How do you get a small helical protein to sit on a surface where aliphatic side chains and glycines run alongside charged and polar groups, partly on helices and partly on a loop? That is the problem posed by this site on the target, UniProt Q89AI5.

Target sequence: MLKTILAFDTSMSVCSISLLHKNRKYNIQKECRNNHTLYLLPMIHEILKKNHVSLNEINIIATSKGPGSFSGVRIALAVAQGISLGLNLPHVISLSTILIMAEQVWNNHKISKVLAIITVNKTSVYWIQYSRNFHGLWIKKSKAIILNLSKALEKILSLKKQWALVGNGWDKFPKNILKKIFITNITFPNSKYIISLISANSIYQKKEVLHKIIPIYLNER

Starting minibinder: DPELRMSKEALRKLGDPEAEELQRLADRWEELKQKIEQLLQRIAEGEISPEIRDEIRQLVQLIRDLLQELQRLGSPDLTNLLSAVEQLKNMIQALEFVSEAQS

Folding the sequences together gives this model.
């Protein structure tokens, strides 16, 4: 059975929509900055209309779950759940933005060791390492941690293997020190690689129950 | 938790009008939360209909009314409630997007 996959990401400043239909892949992207709500549904309409695909043909809805823009991630998840409800699809697939960027490294360079460094503020970065096994699974090789720049530099200097770097945080380090790391142009996720992940291994089709979108509490203080 | 314990001590002063108003609003939130969970379970079991869309809209309005009351009383930390309202609004927009395309 041919899968029709609609995937999208609004976790960072560039929004991307991807569609797999009849073994053909389509992708559009746009600089959205903080305007994710304005662009997401119109872009979904555009990719479907341009490629003559009906919403009713979609079997799988997938999006990113972060890390990234707090509002951007929540908007994408809410839209994915609303479309799934309207199409009577039982689940939404959500994948880490780190894995989406790592899969792009694999697809573009066939490198299986990825270090993600993402800017948190002027003095700190988010750090996580992944390695891809021969089954197409990305396995954590470090804790997900936030480090000040000097600690991150120490970890970079202690690396024993060459790693492909993704994310926007590597600009904070001297290039002569980054020789241990293969620098990529991958600073934000592209939803095209959500489709690649789902195709690479069925474990990436883990599903979330819809009722998780409402984390509301009254403050008893 | 000392902060929680102090709040409960104030409530035990029996008939404190502000404490009773907050308790009444907390009870309304628990009732709404149960309705939302039941609705989401019906959706997960495959119940998709215009009635569910109207129920979601009704719940968003009830939550919005509750949020306005909590804001008027100066209740702390409404961030989660505001986030839930925005998430539900985006979900409704996406559901309407699908409904329009299917007509």
């Amino acid at each position: 059975m041919l899968k029709t996959i609609l995937a999208f990401d609004t976790s960072m400043s560039v929004c991307s929509i991807s569609l797999l239909h009849k073994n053909r892949k389509y992708n559009i992207q746009k600089e959205c900055r903080n305007n994710h709500t304005l662009y997401l549904l119109p872009m979904i309409h555009e990719i479907l209309k341009k490629n003559h695909v009906s919403l009713n043909e979609i079997n799988i809805i997938a999006t990113s779950k972060g890390p990234g823009s707090f509002s951007g991630v929540r908007i994408a998840l809410a839209v994915a759940q609303g479309i799934s409800l309207g199409l009577n699809l039982p689940h939404v697939i959500s994948l880490s933005t780190i894995l989406i960027m790592a899969e792009q490294v694999w697809n573009n360079h066939k490198i299986s060791k990825v270090l993600a460094i993402i800017t948190v503020n002027k003095t700190s970065v988010y750090w996580i390492q992944y390695s891809r096994n021969f089954h197409g699974l990305w396995i954590k090789k470090s804790k997900a941690i936030i480090l000040n720049l000097s600690k991150a530099l120490e970890k970079i200097l202690s690396l024993k293997k060459q790693w492909a770097l993704v994310g926007n945080g590597w600009d904070k380090f001297p290039k002569n020190i980054l020789k241990k790391i293969f620098i990529t142009n991958i600073t934000f996720p592209n939803s095209k690689y959500i489709i690649s992940l789902i195709s690479a291994n069925s474990i990436y089709q883990k599903k979330e129950v819809l009722h998780k979108i409402i984390p509301i509490y009254l403050n008893e203080r | 938790d000392p902060e929680l314990r102090m709040s409960k001590e104030a409530l035990r002063k029996l008939g404190d009008p502000e404490a009773e108003e907050l308790q009444r609003l907390a009870d309304r939130w628990e009732e709404l939360k149960q309705k939302i969970e039941q609705l989401l379970q019906r959706i997960a079991e495959g119940e998709i209909s215009p009635e569910i869309r109207d129920e979601i809209r009704q719940l968003v309005q009830l939550i919005r009314d509750l949020l306005q009351e909590l804001q008027r009383l100066g209740s702390p930390d409404l961030t989660n409630l505001l986030s839930a309202v925005e998430q539900l609004k985006n979900m409704i927009q996406a559901l309407e997007f699908v409904s329009e395309a299917q007509s």

All the structures and outcomes here are model predictions, and none comes from an experiment. Each design makes swaps in the current lead, which at first is the starting binder.

If the binder undergoes p.Gln87Leu, its complex is predicted to form about as readily. Gln87, on binder helix 4, rests against target Arg74. Leucine adds target Tyr217, but the binder shifts and its Ser83 loses a hydrogen bond to that arginine, so gain and loss may cancel. The lead stands.

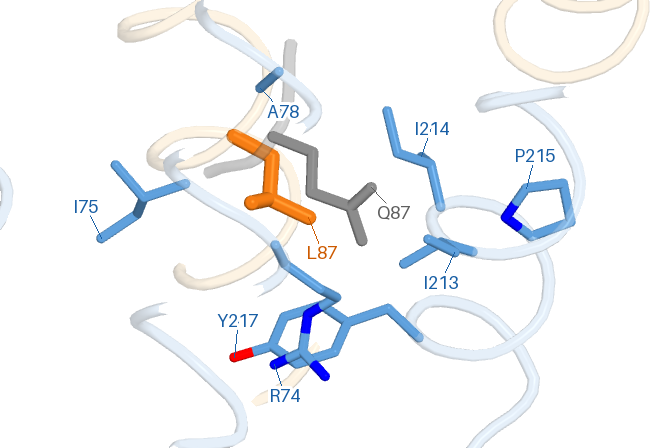
The p.Gln87Leu swap near target Arg74 and Tyr217, with the old side chain gray, the new one orange and target residues blue. The close-ups each come from a single predicted structure, whose polar contacts are dashed; the description keeps to bonds found in a majority of the models.

If p.Gln102Val is tested, it is expected to come out behind the current lead. Gln102, at the end of binder helix 4, hydrogen-bonds to target Asn56. Valine's side chain cannot do that, but the variant has no reliable pose, so the cause is uncertain. Glutamine stays.

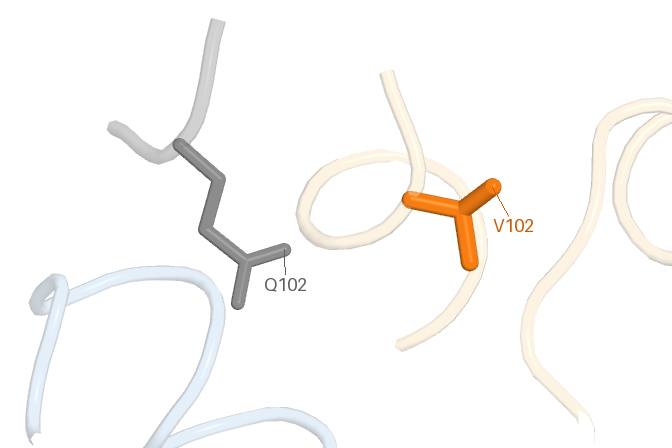
The p.Gln102Val swap, with the old binder overlaid on the new pose.

For p.Gln87Ser versus the current lead, predicted binding is roughly a tie. Serine trades the contact with target Arg74 for a hydrogen bond to target Tyr217, and the binder repositions. A short polar group seems tolerated, but it is not adopted.

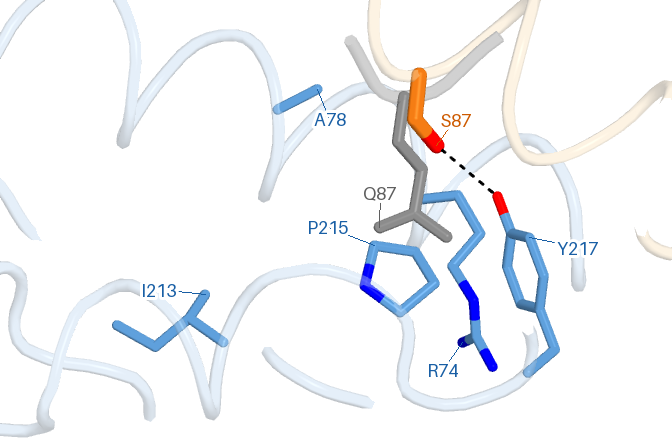
The p.Gln87Ser swap beside target Arg74, Pro215 and Tyr217.

The p.Gln87Ile variant is predicted to bind tighter than the current lead, and replaces it. Isoleucine keeps target Arg74 and adds Tyr217, while binder Met91 gains target Ala78. Leucine reaches the same arginine and tyrosine without benefit, so those contacts alone don't explain the gain. Isoleucine's branching near the backbone may simply fit better.

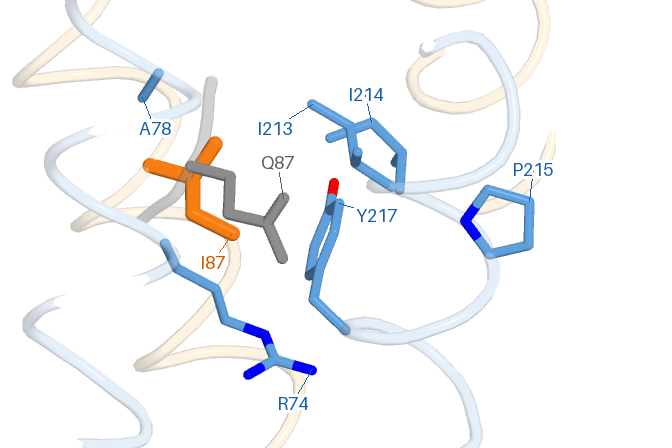
The p.Gln87Ile swap with target Arg74, Ala78 and Tyr217.

With p.Met91Trp and p.Val98Ser, the modelled complex forms less readily, and neither swap is kept. On helix 4, tryptophan retains methionine's target partners Ala78 and Gln81, hydrogen-bonds to the latter, and adds Leu85 and Ile214. Serine stays in valine's spot against target Ile83, Gly86 and Leu87, and hydrogen-bonds to the target backbone. Burying a hydroxyl or accommodating the large ring could cost more than these contacts return.

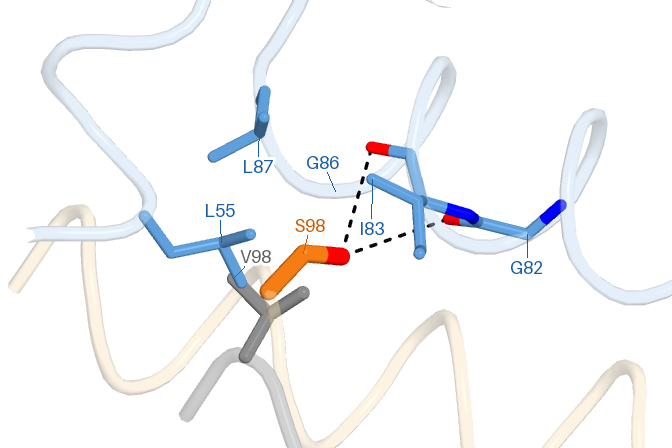
The p.Val98Ser swap among target Gly82, Ile83, Gly86 and Leu87.

A design with p.Ile87Tyr and p.Phe97Trp should, by prediction, come out level with the current lead. Tyrosine leaves target Arg74 for Ala78 and a hydrogen bond to Gln81. Binder Phe97, also on helix 4, lies against target Leu41, Ile44, His45 and Leu55, and tryptophan extends this to Ile83. The swaps may be neutral or may offset each other, and the lead is unchanged.

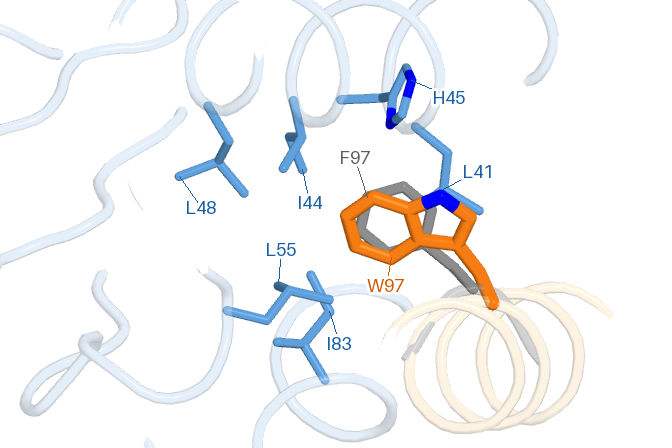
The p.Phe97Trp swap facing target Leu41, Ile44, His45, Leu55 and Ile83.

Set p.Leu40Met plus p.Val98Gly against the current lead, and computed binding is about even. On helix 2, leucine touches target Ile214, while methionine also reaches His211 and Ile213. Glycine only grazes the target patch that valine covers. Extra loop contact might compensate for that lost packing, but neither swap carries forward.

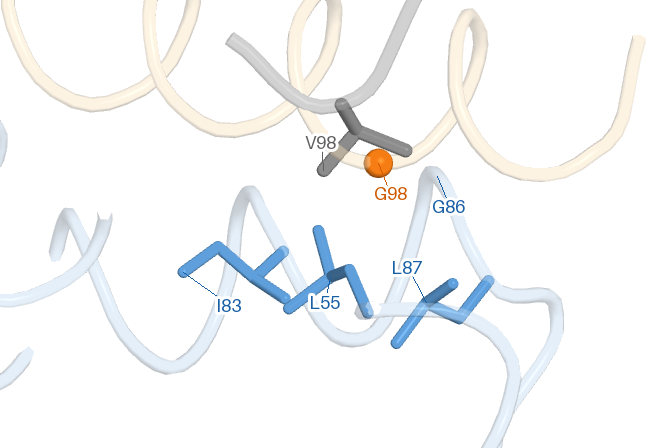
The p.Val98Gly swap near target Leu55, Ile83, Gly86 and Leu87.

The variant with p.Phe97Trp and p.Val98Ala is predicted to bind slightly tighter and becomes the current lead. The larger ring keeps phenylalanine's partners and adds target Leu48, while alanine still meets target Ile83, Gly86 and Leu87. The hydrogen bond to target Asn56 now comes from the backbone of binder Ala101 instead of Gln102. A smaller neighbour may help tryptophan settle, though neither swap is tested alone.

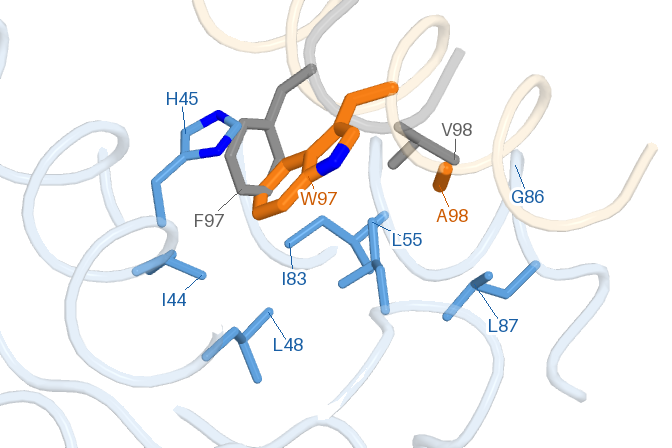
The p.Phe97Trp and p.Val98Ala swaps with target Leu48, Leu55, Ile83 and Leu87.

If the binder takes p.Ala84Tyr, p.Asn90Phe and p.Ser99Asp, all on helix 4, the complex is expected to form less readily. Alanine only brushes target Tyr217, whereas tyrosine leans on target Arg74. Phenylalanine keeps asparagine's contact with target Leu41 but exchanges Ile75 for Thr37. Aspartate, like serine, hardly reaches target Gly86. The binder moves, perhaps pushed by the added bulk, and its Ala98 loses target Ile83. All three swaps are dropped.

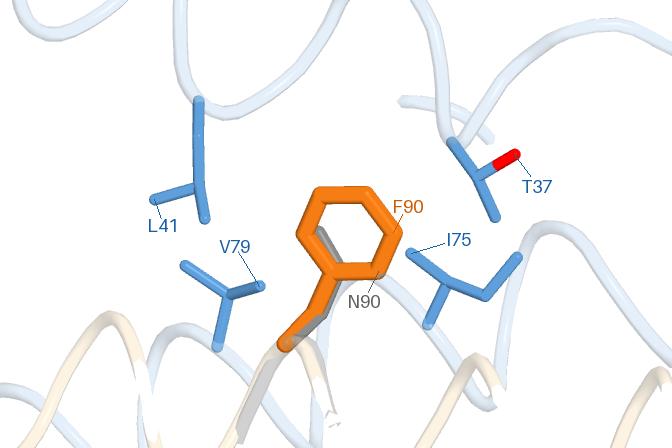
The p.Asn90Phe swap beside target Thr37, Leu41, Ile75 and Val79.

Combine p.Met91Leu, p.Ala98Tyr and p.Ser99Val, and the design is predicted to fall far behind the current lead, which stays. No dependable pose emerges, so the new contacts are unknown. Binder Ala98 sits close against target Ile83, Gly86 and Leu87, making a tyrosine clash plausible, though the other swaps could contribute.

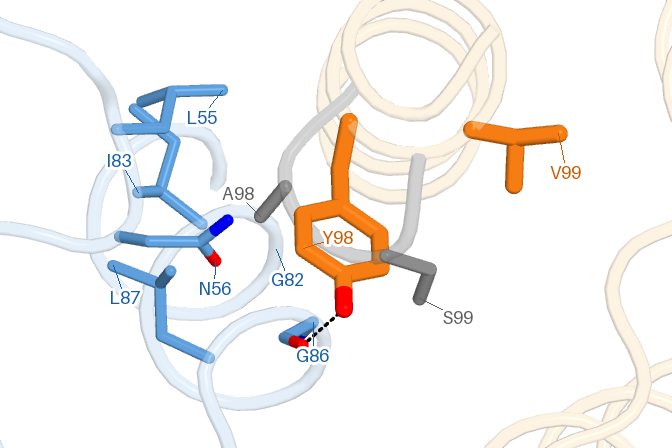
The p.Ala98Tyr and p.Ser99Val swaps near target Ile83, Gly86 and Leu87.

For p.Asn90Gly, p.Met91Leu and p.Ser99Leu versus the current lead, a large predicted advantage goes to the variant, which takes over. Glycine largely gives up asparagine's contacts with target Leu41 and Ile75. Binder Leu91 keeps target Ala78 and trades Gln81 for Gly82, and binder Leu99 covers target Gly86, which serine scarcely reaches. Glycines leave a helix surface open, so the leucines may nestle there as the binder shifts. The credit belongs to the three swaps together.

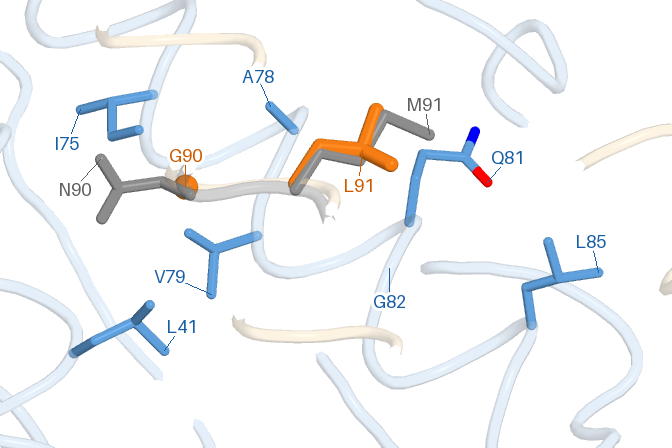
The p.Met91Leu and p.Asn90Gly swaps opposite target Ile75, Ala78, Val79 and Gly82.

The p.Ala44Trp variant is predicted to bind far more weakly than the current lead and is set aside. On helix 2, alanine just skims target Leu85 and Lys212. Tryptophan reaches target Gln81, His91 and His211, but the pose changes, and binder Leu40, Ile87 and Leu88 lose target Leu85, Ser71 and Ile216, respectively. The ring probably levers the binder out of place.

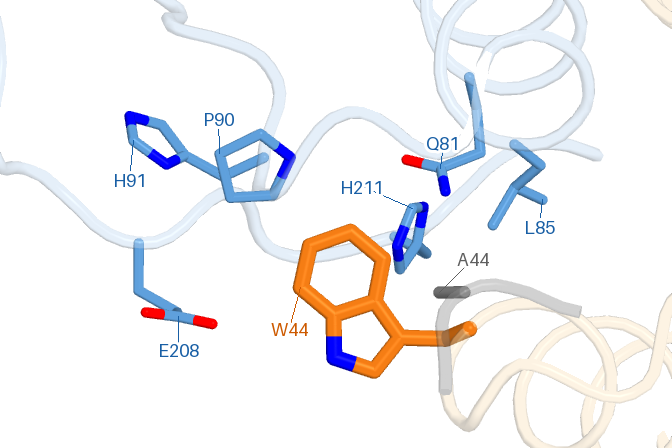
The p.Ala44Trp swap near target Gln81, His91 and His211, with the old binder overlaid on the new pose.

With p.Glu37Phe, p.Gly90Trp and p.Ala98Tyr, the modelled complex forms far less readily, so the lead holds. Glu37, on binder helix 2, has no lasting target contact, while binder Gly90 and Ala98 face the target's helices. The variant cannot be placed with confidence, but crowding by large rings at those two small positions is a reasonable guess.

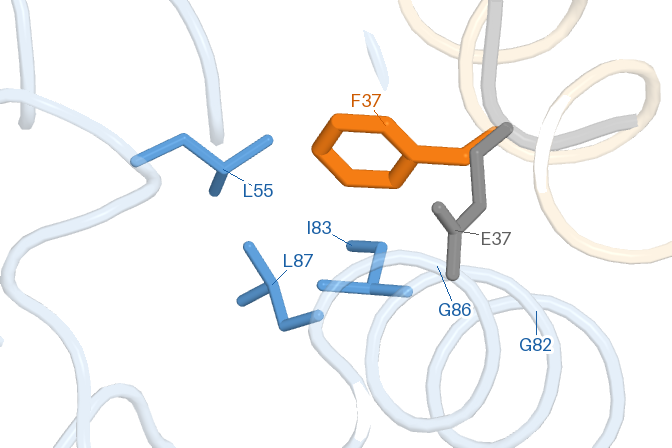
The p.Glu37Phe swap, with the old binder overlaid on the new pose and target Leu55, Ile83 and Leu87 drawn.

If p.Trp29Met is tested, it is expected to come out about level with the current lead. This helix 2 tryptophan only grazes target Leu218, and methionine finds no steady partner, suggesting that the position contributes little here. Tryptophan stays.

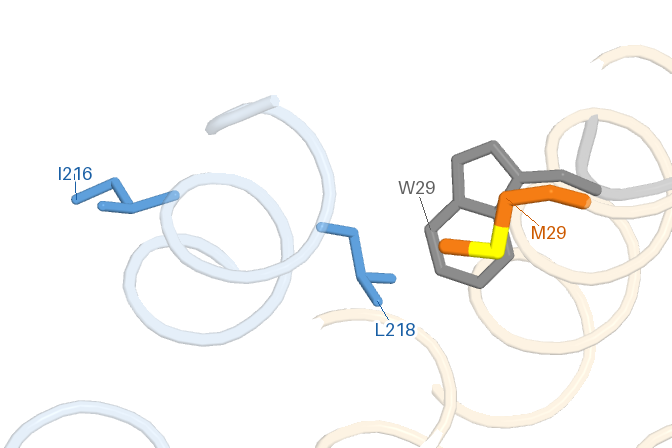
The p.Trp29Met swap near target Ile216 and Leu218.

The best design overall carries p.Gln87Ile, p.Asn90Gly, p.Met91Leu, p.Phe97Trp, p.Val98Ala and p.Ser99Leu. It has a confidently modelled interface and is predicted to bind far better than the start.

Its sequence: DPELRMSKEALRKLGDPEAEELQRLADRWEELKQKIEQLLQRIAEGEISPEIRDEIRQLVQLIRDLLQELQRLGSPDLTNLLSAVEILKGLIQALEWALEAQS

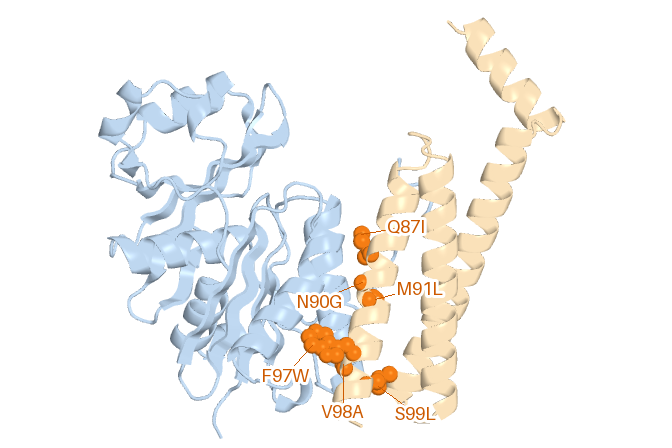
The whole final complex, with the target pale blue, the binder pale orange and side chains that differ from the start as orange spheres.

For this target, the predictions favor a mostly nonpolar face on binder helix 4. That means isoleucine at 87 against target Ser71, Arg74 and Ile75, and a large aromatic at 97 against target Leu41, Ile44, His45, Leu48 and Leu55. They also favor, as a set, glycine at binder position 90 with leucines at 91 and 99 over target Gly82 and Gly86. Binder Ala94 and Ala98 supply compact packing, and Leu40 and Ile43 on helix 2 cover target Leu85. At the edges, binder Glu86 and Gln102 hydrogen-bond to target Thr37 and the Leu87 backbone. The predictions argue against tryptophan at binder position 44 and valine at 102 and, from combined swaps only, against large rings at 90, 91 and especially 98.